Student: The target is an ArsR family transcriptional regulator from Methanomassiliicoccales, a family best known for DNA-binding proteins that switch genes off. The binder is an antibody Fv.
Target: MDARSISRVMNDDYCARMLVWAMEAPRTVAEMSNSLGIPISACYNRVHLLEGLDLMECVERRRSPSGKFIMVYSSRIRKATIFVDRGAMRVRLELNDGKVEDLPLLDADELL
Starting heavy and light chains: VH: DVQLQESGPSLVKPSQTLSLTCSVTGDSVTRDEWSWIRKFPGNRLEYMGYVDYNGDTFYNPSLKSRISITRDTSKNQYYLDLNSVTTEDTATYYCANEFLEYWGQGTLVTVSA VL: DIVLTQSPATLSVTPGNSVSLSCRASQSIDFSLHWYQQKSHESPRLLIKYIFIRASGIPSRFRGRGRGTRFRLSINSVETEDFGMYFCQQSYGDYLTFGGGTKLEIK

Computed backbone of the complex, before any changes:
């Protein structure tokens, strides 16, 4: 995980809110969309992005009453700390597996 | 490791049905989404469609009247049927998984009289 | 519906130099832009997913960036093994579309 990747996620309101919401309990994409007021297509796209960064994982393949599979996701973030050190923003991520990442938090202009 | 391999005829006559098989090893065909993509002469790629975790299909609208994608979970295979082919369907056909991370080697299908 | 326009169509480069390939979407596609490489007589290979995430085994000289409708693939210090076709692809819409490709060739 590098500074550019985490900065893109932390600068995206939808990603940040979805990560937090899925920390308390596993959620379906529909539950995230309904509870957070985020368009369902935006939730699907961001779930896949967050999986690609190992920040979210599918923890259950639930079968609905209609027989369809529904994927259930959980955040892999245990704790995130955003802080300023010597005039620069940083993020410290503690993951569920005990890994810790401490990275610069780049602003939107630096990510361009 | 997931591996995909296309098989089928290399020559099909116009107006016939092009039928291809993708054999999947290293994963179950029910645990991913499985796609067909083709590459025309001149390096143009076209996404044809996929079959999802539930066996539901989604097709490129330009092909929707002619295409069928199916799977056989007992053989761990999925299939492409393209009806009423013309010489414009001459292409290299690839099978691939959901995020297009695993691709078959491709099989050239020529549509010619 | 979603058209991806790649430029230039052909890019000639001397090994060791760096290049940047462009992909423009006909509408905003959020993070759903991916890059593939296809060498002669090979299947396409995923390079970059979701704008900037390198696929497994892809060298760090490949970097993606972009937002909204404008995306770029950078290759720092091009190696002889990098010559071939490069395609962008979107997964935002109901069906996937590819760009027309950029041919990277030796100068």
């Amino acid at each position: 995980m590098d500074a550019r990747s985490i900065s893109r996620v932390m600068n995206d309101d939808y990603c940040a809110r979805m990560l937090v919401w899925a920390m308390e309990a596993p959620r379906t994409v529909a539950e995230m969309s309904n509870s957070l007021g985020i368009p369902i297509s935006a939730c699907y796209n961001r779930v896949h992005l967050l999986e690609g960064l190992d920040l979210m994982e599918c923890v259950e393949r639930r079968r609905s009453p209609s027989g369809k599979f529904i994927m259930v996701y959980s955040s892999r973030i245990r704790k995130a700390t955003i802080f300023v050190d010597r005039g620069a923003m940083r993020v410290r991520l503690e993951l569920n597996d005990g890994k810790v990442e401490d990275l610069p938090l780049l602003d939107a202009d630096e990510l361009l | 490791d997931v591996q995909l391999q296309e098989s089928g005829p290399s020559l099909v006559k116009p107006s016939q049905t092009l039928s291809l098989t993708c054999s999947v090893t290293g994963d179950s065909v029910t645990r991913d989404e499985w796609s067909w993509i083709r590459k025309f002469p001149g390096n143009r790629l076209e996404y044809m469609g996929y079959v999802d975790y539930n066996g539901d299909t989604f097709y490129n609208p330009s092909l929707k009247s002619r295409i069928s994608i199916t799977r056989d979970t007992s053989k761990n295979q999925y299939y492409l049927d393209l009806n009423s082919v013309t010489t414009e369907d001459t292409a290299t056909y690839y099978c691939a998984n959901e995020f297009l991370e695993y691709w078959g080697q491709g099989t050239l299908v020529t549509v010619s009289a | 519906d979603i058209v991806l326009t790649q430029s230039p169509a052909t890019l000639s480069v001397t090994p060791g130099n760096s290049v940047s390939l462009s992909c423009r979407a006909s509408q905003s596609i959020d993070f759903s832009l991916h890059w593939y490489q296809q060498k002669s007589h090979e299947s396409p290979r995923l390079l970059i997913k979701y704008i900037f995430i390198r696929a497994s085994g892809i060298p760090s000289r490949f970097r993606g960036r972009g937002r909204g409708t404008r995306f770029r693939l950078s290759i720092n210090s091009v190696e002889t093994e990098d010559f071939g076709m490069y395609f962008c692809q979107q997964s935002y819409g109901d069906y996937l579309t590819f760009g027309g490709g950029t041919k990277l060739e030796i100068k």
Where does the antibody sit?

Tutor: On a helical face with Asn45, Arg46, His48, Leu49, Gly52 and Leu53, and on nearby strands with Arg61, Lys68, Phe69 and Met71. Arg4 and Arg8 add to a strongly basic surface with a greasy patch in it. Residues marked heavy or light are the binder's, and each chain is numbered straight through from its first residue. Every structure here, and every rise, fall or standstill in binding, is a computational estimate, not a measurement.

Student: The first trial is light Ile53 to Val. Ile53 rests against the target's Gly52 and Leu53. What does the edit do to the binder's affinity for the target?

Tutor: It is predicted to raise it, so Val53 carries forward. Val53 touches the same two residues, and light Arg67 now comes near the target's Arg8, like charge facing like. Those contacts don't explain the gain; perhaps the slightly smaller side chain simply fits better.

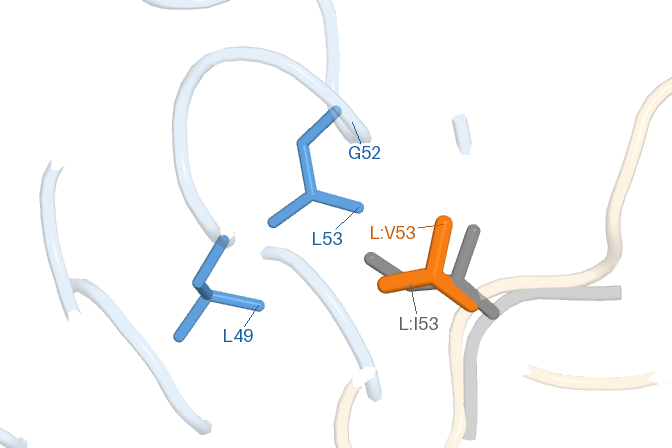
Light Ile53 to Val beside the target's Leu49, Gly52 and Leu53, with the old side chain in gray, the new one in orange and the target's residues in blue. Here and below, any dashes link polar atoms that lie close in one sampled model; some don't hold up in repeat predictions, and the text doesn't count them.

Student: The next trial combines heavy Thr30 to Ser, heavy Asn54 to Ser, heavy Asp56 to Ser and light Val53 back to Ile. Thr30's backbone hydrogen-bonds to Arg61. Asn54 lies on Lys68, and its side chain hydrogen-bonds to Phe69's backbone. Asp56 forms a salt bridge with Lys68, and Val53 covers Gly52 and Leu53. Is this variant a stronger binder than the current lead?

Tutor: No, it is predicted to be far weaker, and the lead stays as it was. All three new serines lack steady contact with the target, and heavy Arg31 and Tyr53 lose their places by Arg61 and Met71. Ile53 does reach Leu49 as well as Gly52 and Leu53. Losing Asp56's negative charge opposite Lys68 probably hurts, but four edits together can't be separated.

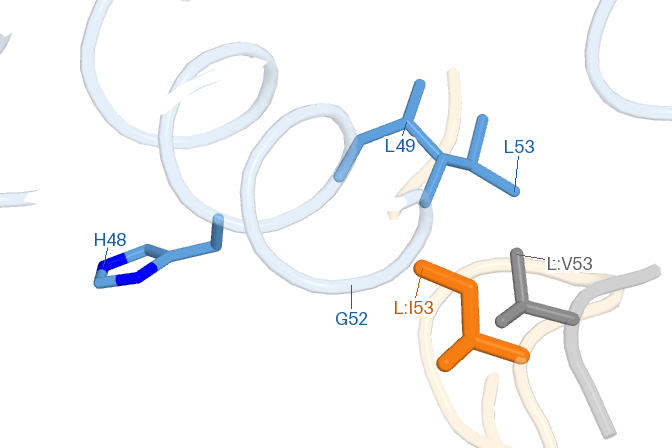
Light Val53 to Ile, with the target's His48, Leu49, Gly52 and Leu53.

Student: Now heavy Arg31 to Met, heavy Phe99 to Pro, light Tyr50 to Asn and light Ser91 to Met. Arg31 lies along Arg61 despite the matching charge, Phe99 packs against His48, Tyr50 covers His48 and Leu49, and Ser91 just grazes Asn45. Which direction does binding move?

Tutor: Downward, by prediction, so none of the four is kept. Met31 still lies against Arg61, but Pro99 and Met91 have no steady contact, and Asn50 keeps Leu49 while losing His48. The loss of two aromatic rings beside His48 is a likely cause, though the trial doesn't isolate it.

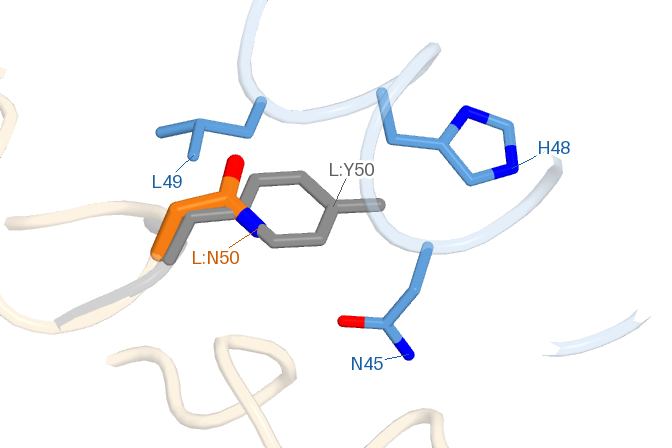
Light Tyr50 to Asn, with the target's Asn45, His48 and Leu49.

Student: Next is a single edit, light Asp30 to Glu. Asp30 forms a salt bridge with Arg46. Claim: the variant and the current lead bind the target about equally. True or false?

Tutor: False; the variant is predicted to bind far worse, and Asp30 stays. Glu30 still makes the salt bridge, so the contacts don't explain the drop. The longer side chain may be poorly accommodated, but that is only an inference.

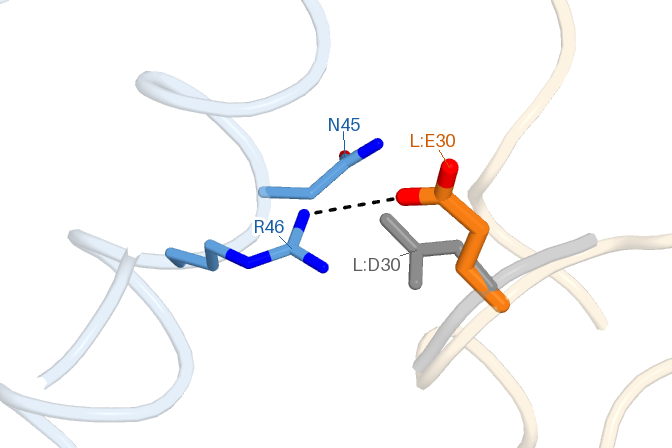
Light Asp30 to Glu, with the target's Asn45 and Arg46.

Student: Then come heavy Phe99 to Tyr and light Phe52 to Tyr. Phe99 sits on His48, and Phe52 on Ser5, Arg8 and Leu49. Is this pair worth pursuing for binding?

Tutor: No, it is expected to bind worse, and both phenylalanines remain. Tyr99 keeps His48, while Tyr52 keeps Ser5 and Arg8 but loses Leu49. The whole antibody also shifts: heavy Glu33 gains a salt bridge with Lys68, Arg31 moves from Arg61 towards Arg63, Tyr53 trades Met71 for Lys68, and Thr30 loses its hydrogen bond to Arg61. The added hydroxyl at position 52 may suit the greasy Leu49 poorly, but the two edits are not separated.

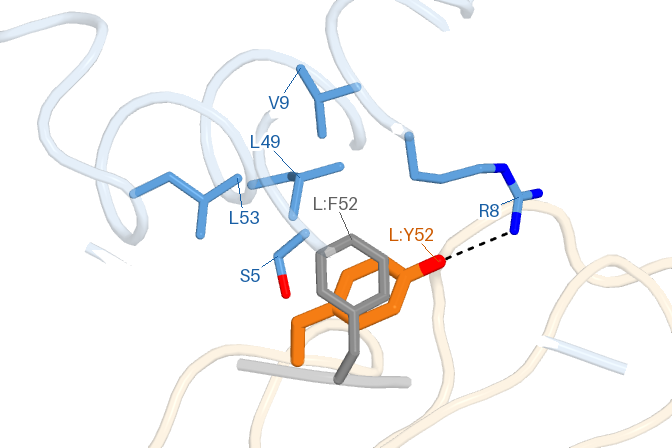
Light Phe52 to Tyr, with the target's Ser5, Arg8, Val9, Leu49 and Leu53.

Student: This trial changes only light Tyr50, to Ile. Tyr50 covers His48 and Leu49. Does the edit reduce the binder's affinity for the target?

Tutor: Yes, the prediction is a large reduction, so Tyr50 stays. The model can't place this variant reliably, which leaves no new contacts to read. Ile is greasy but not aromatic, so the ring itself may matter here.

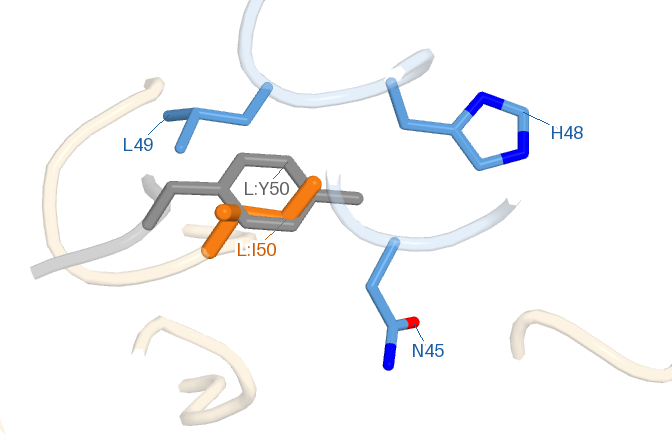
Light Tyr50 to Ile, with the target's Asn45, His48 and Leu49.

Student: Now light Ser32 to Ala. Ser32 hydrogen-bonds to Asn45. What does losing that hydroxyl do to affinity?

Tutor: It is predicted to raise it, and Ala32 joins the lead. Ala32 only brushes Asn45, but light Tyr50 now packs on that residue too. That added packing may make up for the lost hydrogen bond.

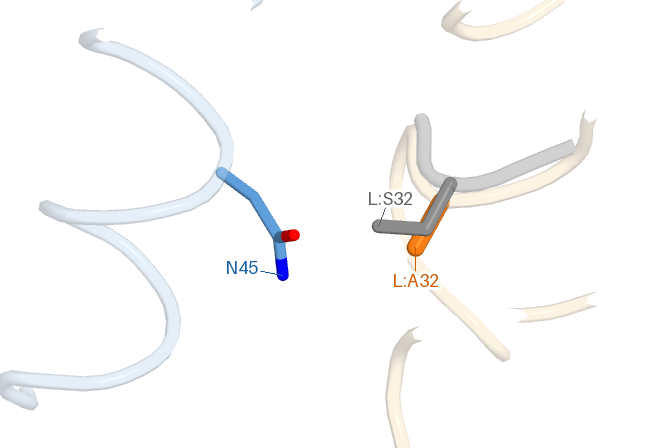
Light Ser32 to Ala, with the target's Asn45.

Student: Back to light Asp30, this time to Trp. Asp30 still pairs with Arg46. Is the variant a stronger binder than the current lead?

Tutor: No, the model puts it far weaker, and Asp30 stays again. There is no trustworthy placement to inspect. Trp is bulky and gives up the negative charge facing Arg46, a plausible cause. Charge can't be the whole story, since Glu also falls far behind here.

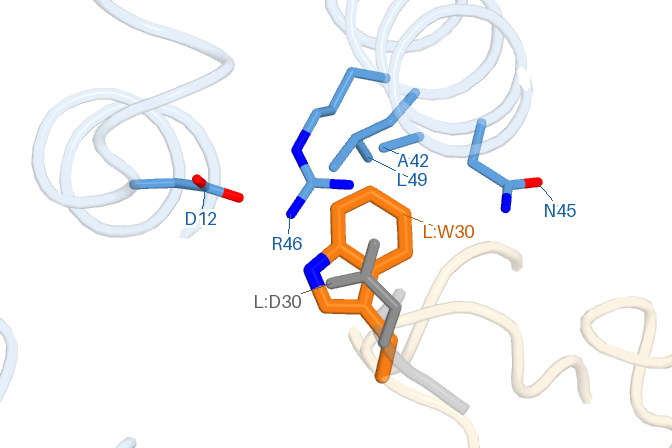
Light Asp30 to Trp, with the target's Asp12, Ala42, Asn45, Arg46 and Leu49.

Student: The following trial reuses light Asp30 to Trp and adds heavy Arg31 to Gln, heavy Asn54 to Asp and light Val53 to Thr. Arg31 sits near Arg61. Asn54 touches Lys68 and Phe69, with its side chain hydrogen-bonded to Phe69's backbone. Val53 rests on Gly52 and Leu53, and Asp30 pairs with Arg46. Which direction does binding move?

Tutor: Sharply downward, by prediction, and the lead is unchanged. Again the model finds no dependable placement. Trp30 alone is already predicted to be very damaging, so this trial says little about the other three edits.

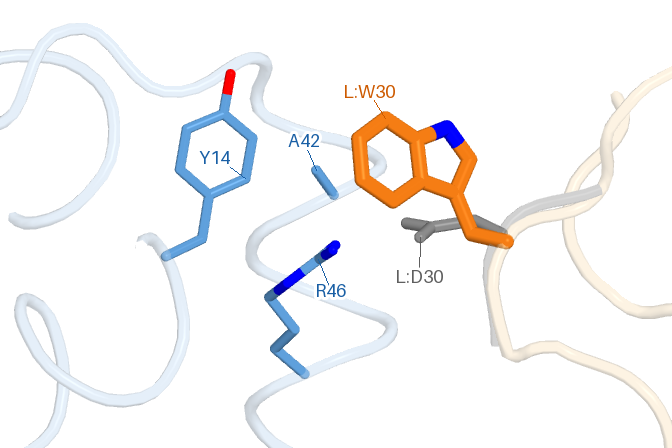
Light Asp30 to Trp, with the variant laid onto the earlier design's pose, near the target's Tyr14, Ala42 and Arg46.

Student: Light Tyr50 to Arg is next. Tyr50 now covers Asn45, His48 and Leu49. Claim: the variant and the current lead bind about equally. True or false?

Tutor: False; the variant is predicted to bind far worse, so Tyr50 holds its place. No reliable placement emerges. Arg lacks the aromatic ring and brings another positive charge to a basic surface, and either could contribute.

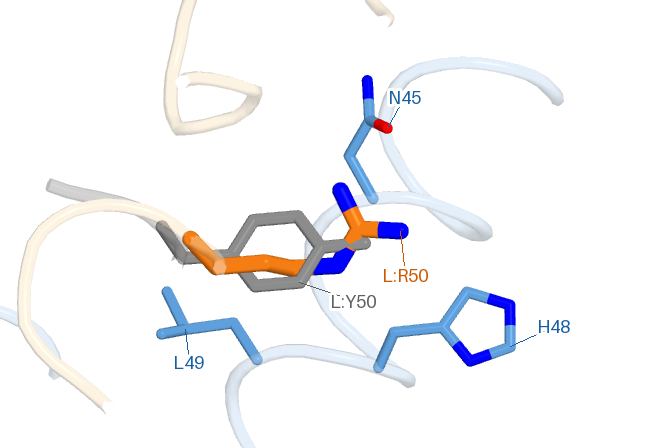
Light Tyr50 to Arg, with the target's Asn45, His48 and Leu49.

Student: Now heavy Asp56 to Glu. Asp56 forms a salt bridge with Lys68. Is the variant worth pursuing for binding?

Tutor: Not for binding; it is predicted to be about the same, and the lead keeps Asp56. Glu56 makes the same salt bridge, so either acid seems able to answer Lys68.

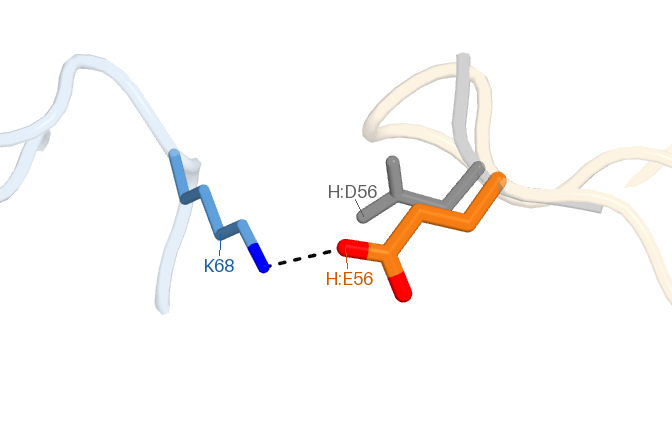
Heavy Asp56 to Glu, with the target's Lys68.

Student: This trial pairs heavy Thr30 to Ser with light Tyr92 to Asp. Thr30's backbone hydrogen-bonds to Arg61, and Tyr92 scarcely reaches Asn45. Does the pair reduce affinity?

Tutor: No, it is predicted to raise it, and both edits carry forward. Ser30 keeps the backbone hydrogen bond. Asp92 gains one to Asn45, and so does light Asp30. A small polar side chain plausibly suits Asn45 better than the ring did, though the gain belongs to the pair.

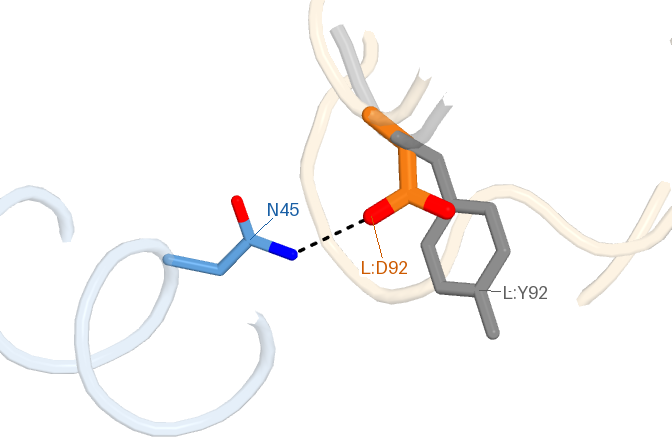
Light Tyr92 to Asp, with the target's Asn45.

Student: Next, heavy Arg31 to His with light Ile51 to Arg. Arg31 is near Arg61, like charge to like, and Ile51 just skims Arg8. What does this do to affinity?

Tutor: It is predicted to lower it greatly, so neither edit is kept. The model offers no secure placement. Arg51 would put a positive charge near Arg8, a likely problem, but the trial doesn't separate it from His31.

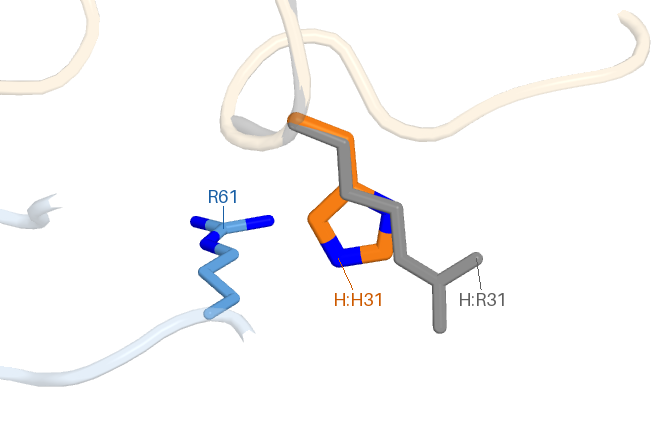
Heavy Arg31 to His, with the variant laid onto the earlier design's pose, near the target's Arg61.

Student: Then heavy Arg31 to Ile, heavy Tyr53 to Ser, heavy Asn54 to Ser and light Ile29 to Val. Arg31 is still near Arg61, and Tyr53 packs on Phe69 and Met71. Asn54 lies on Lys68, its side chain hydrogen-bonded to Phe69's backbone. Ile29 has no steady contact. Is this a stronger binder than the current lead?

Tutor: Yes, stronger by prediction, and all four edits carry forward. Ile31 packs on Phe69, Ser54 stays on Lys68, Ser53 only skims Lys68 and Phe69, and Val29 remains out of contact. Heavy Asp32 gains a salt bridge with Arg61, and heavy Asp52 gains one with Lys68. Taking a positive charge away from Arg61 may help, but no single edit earns the credit.

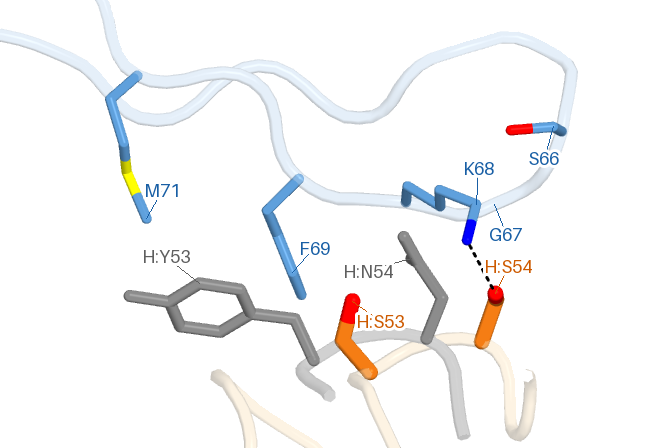
Heavy Tyr53 to Ser and Asn54 to Ser, with the target's Ser66, Gly67, Lys68, Phe69 and Met71.

Student: Now heavy Asp56 to Ser, heavy Phe99 to Gly, light Asp92 to Leu and light Tyr95 to Leu. Asp56 pairs with Lys68, Phe99 packs on His48, Asp92 hydrogen-bonds to Asn45, and Tyr95 has no steady contact. Which direction does binding move?

Tutor: Downward, by prediction, so the lead stands. Ser56, Gly99 and Leu95 have no steady contact, Leu92 barely reaches Ser41 and Asn45, and light Asp30 loses its hydrogen bond to Asn45. The loss of charge, ring and polar group fits the drop, but their shares are unknown.

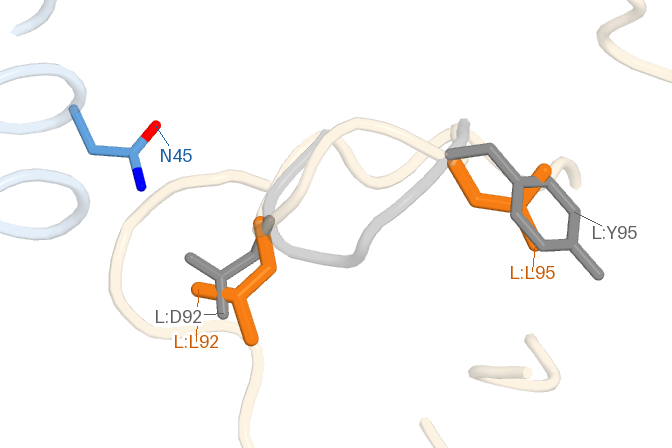
Light Asp92 to Leu and Tyr95 to Leu, with the target's Asn45.

Student: So which design comes out best overall?

Tutor: The one carrying heavy Ser30, Ile31, Ser53 and Ser54 with light Val29, Ala32, Val53 and Asp92. It is predicted to bind far better than the start, through a confidently modelled interface.
Final heavy and light chains: VH: DVQLQESGPSLVKPSQTLSLTCSVTGDSVSIDEWSWIRKFPGNRLEYMGYVDSSGDTFYNPSLKSRISITRDTSKNQYYLDLNSVTTEDTATYYCANEFLEYWGQGTLVTVSA VL: DIVLTQSPATLSVTPGNSVSLSCRASQSVDFALHWYQQKSHESPRLLIKYIFVRASGIPSRFRGRGRGTRFRLSINSVETEDFGMYFCQQSDGDYLTFGGGTKLEIK

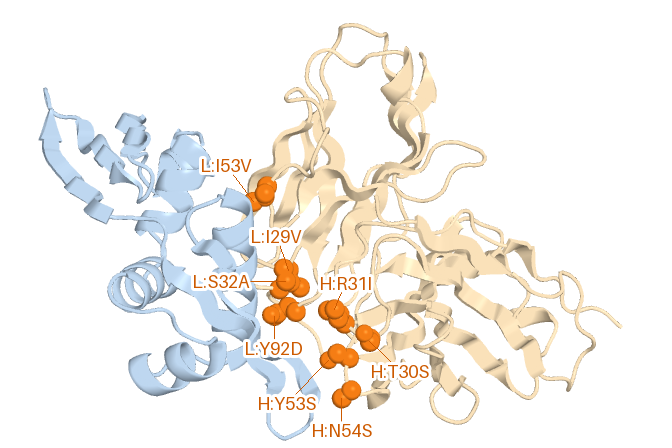
The whole final complex, with the target in pale blue, the binder in pale orange and the side chains that differ from the start as orange spheres.

Student: What does this target want from a binder?

Tutor: The predictions favor an aromatic ring at light 50, over Asn45, His48 and Leu49: Ile and Arg each fail badly alone, and Asn sits in a losing group. Light 30 favors Asp specifically, facing Arg46, since Glu and Trp each fall far behind. Light 53 favors compact, greasy Val against Gly52 and Leu53, and light 32 favors Ala over Ser.

Elsewhere the evidence is shared among edits. Heavy 56 wants an acid for Lys68: Glu matches Asp, while Ser appears only in losing groups. Phe looks best kept at heavy 99, by His48, and at light 52, by Leu49, because every replacement tried there sits in a losing group. Asp at light 92 suits Asn45, as far as grouped trials can show. At heavy 31, Ile arrives in a winning group, while Met, Gln and His arrive in losing ones. Ser at heavy 54 appears on both sides, so it stays unresolved.

As for what to avoid, the surface is basic, so extra positive charge on the binder looks risky, while well-placed acids such as heavy Asp32 and Asp52 can pair with Arg61 and Lys68. A preserved contact is no guarantee either: light Glu30 keeps its salt bridge and is still predicted to bind far worse.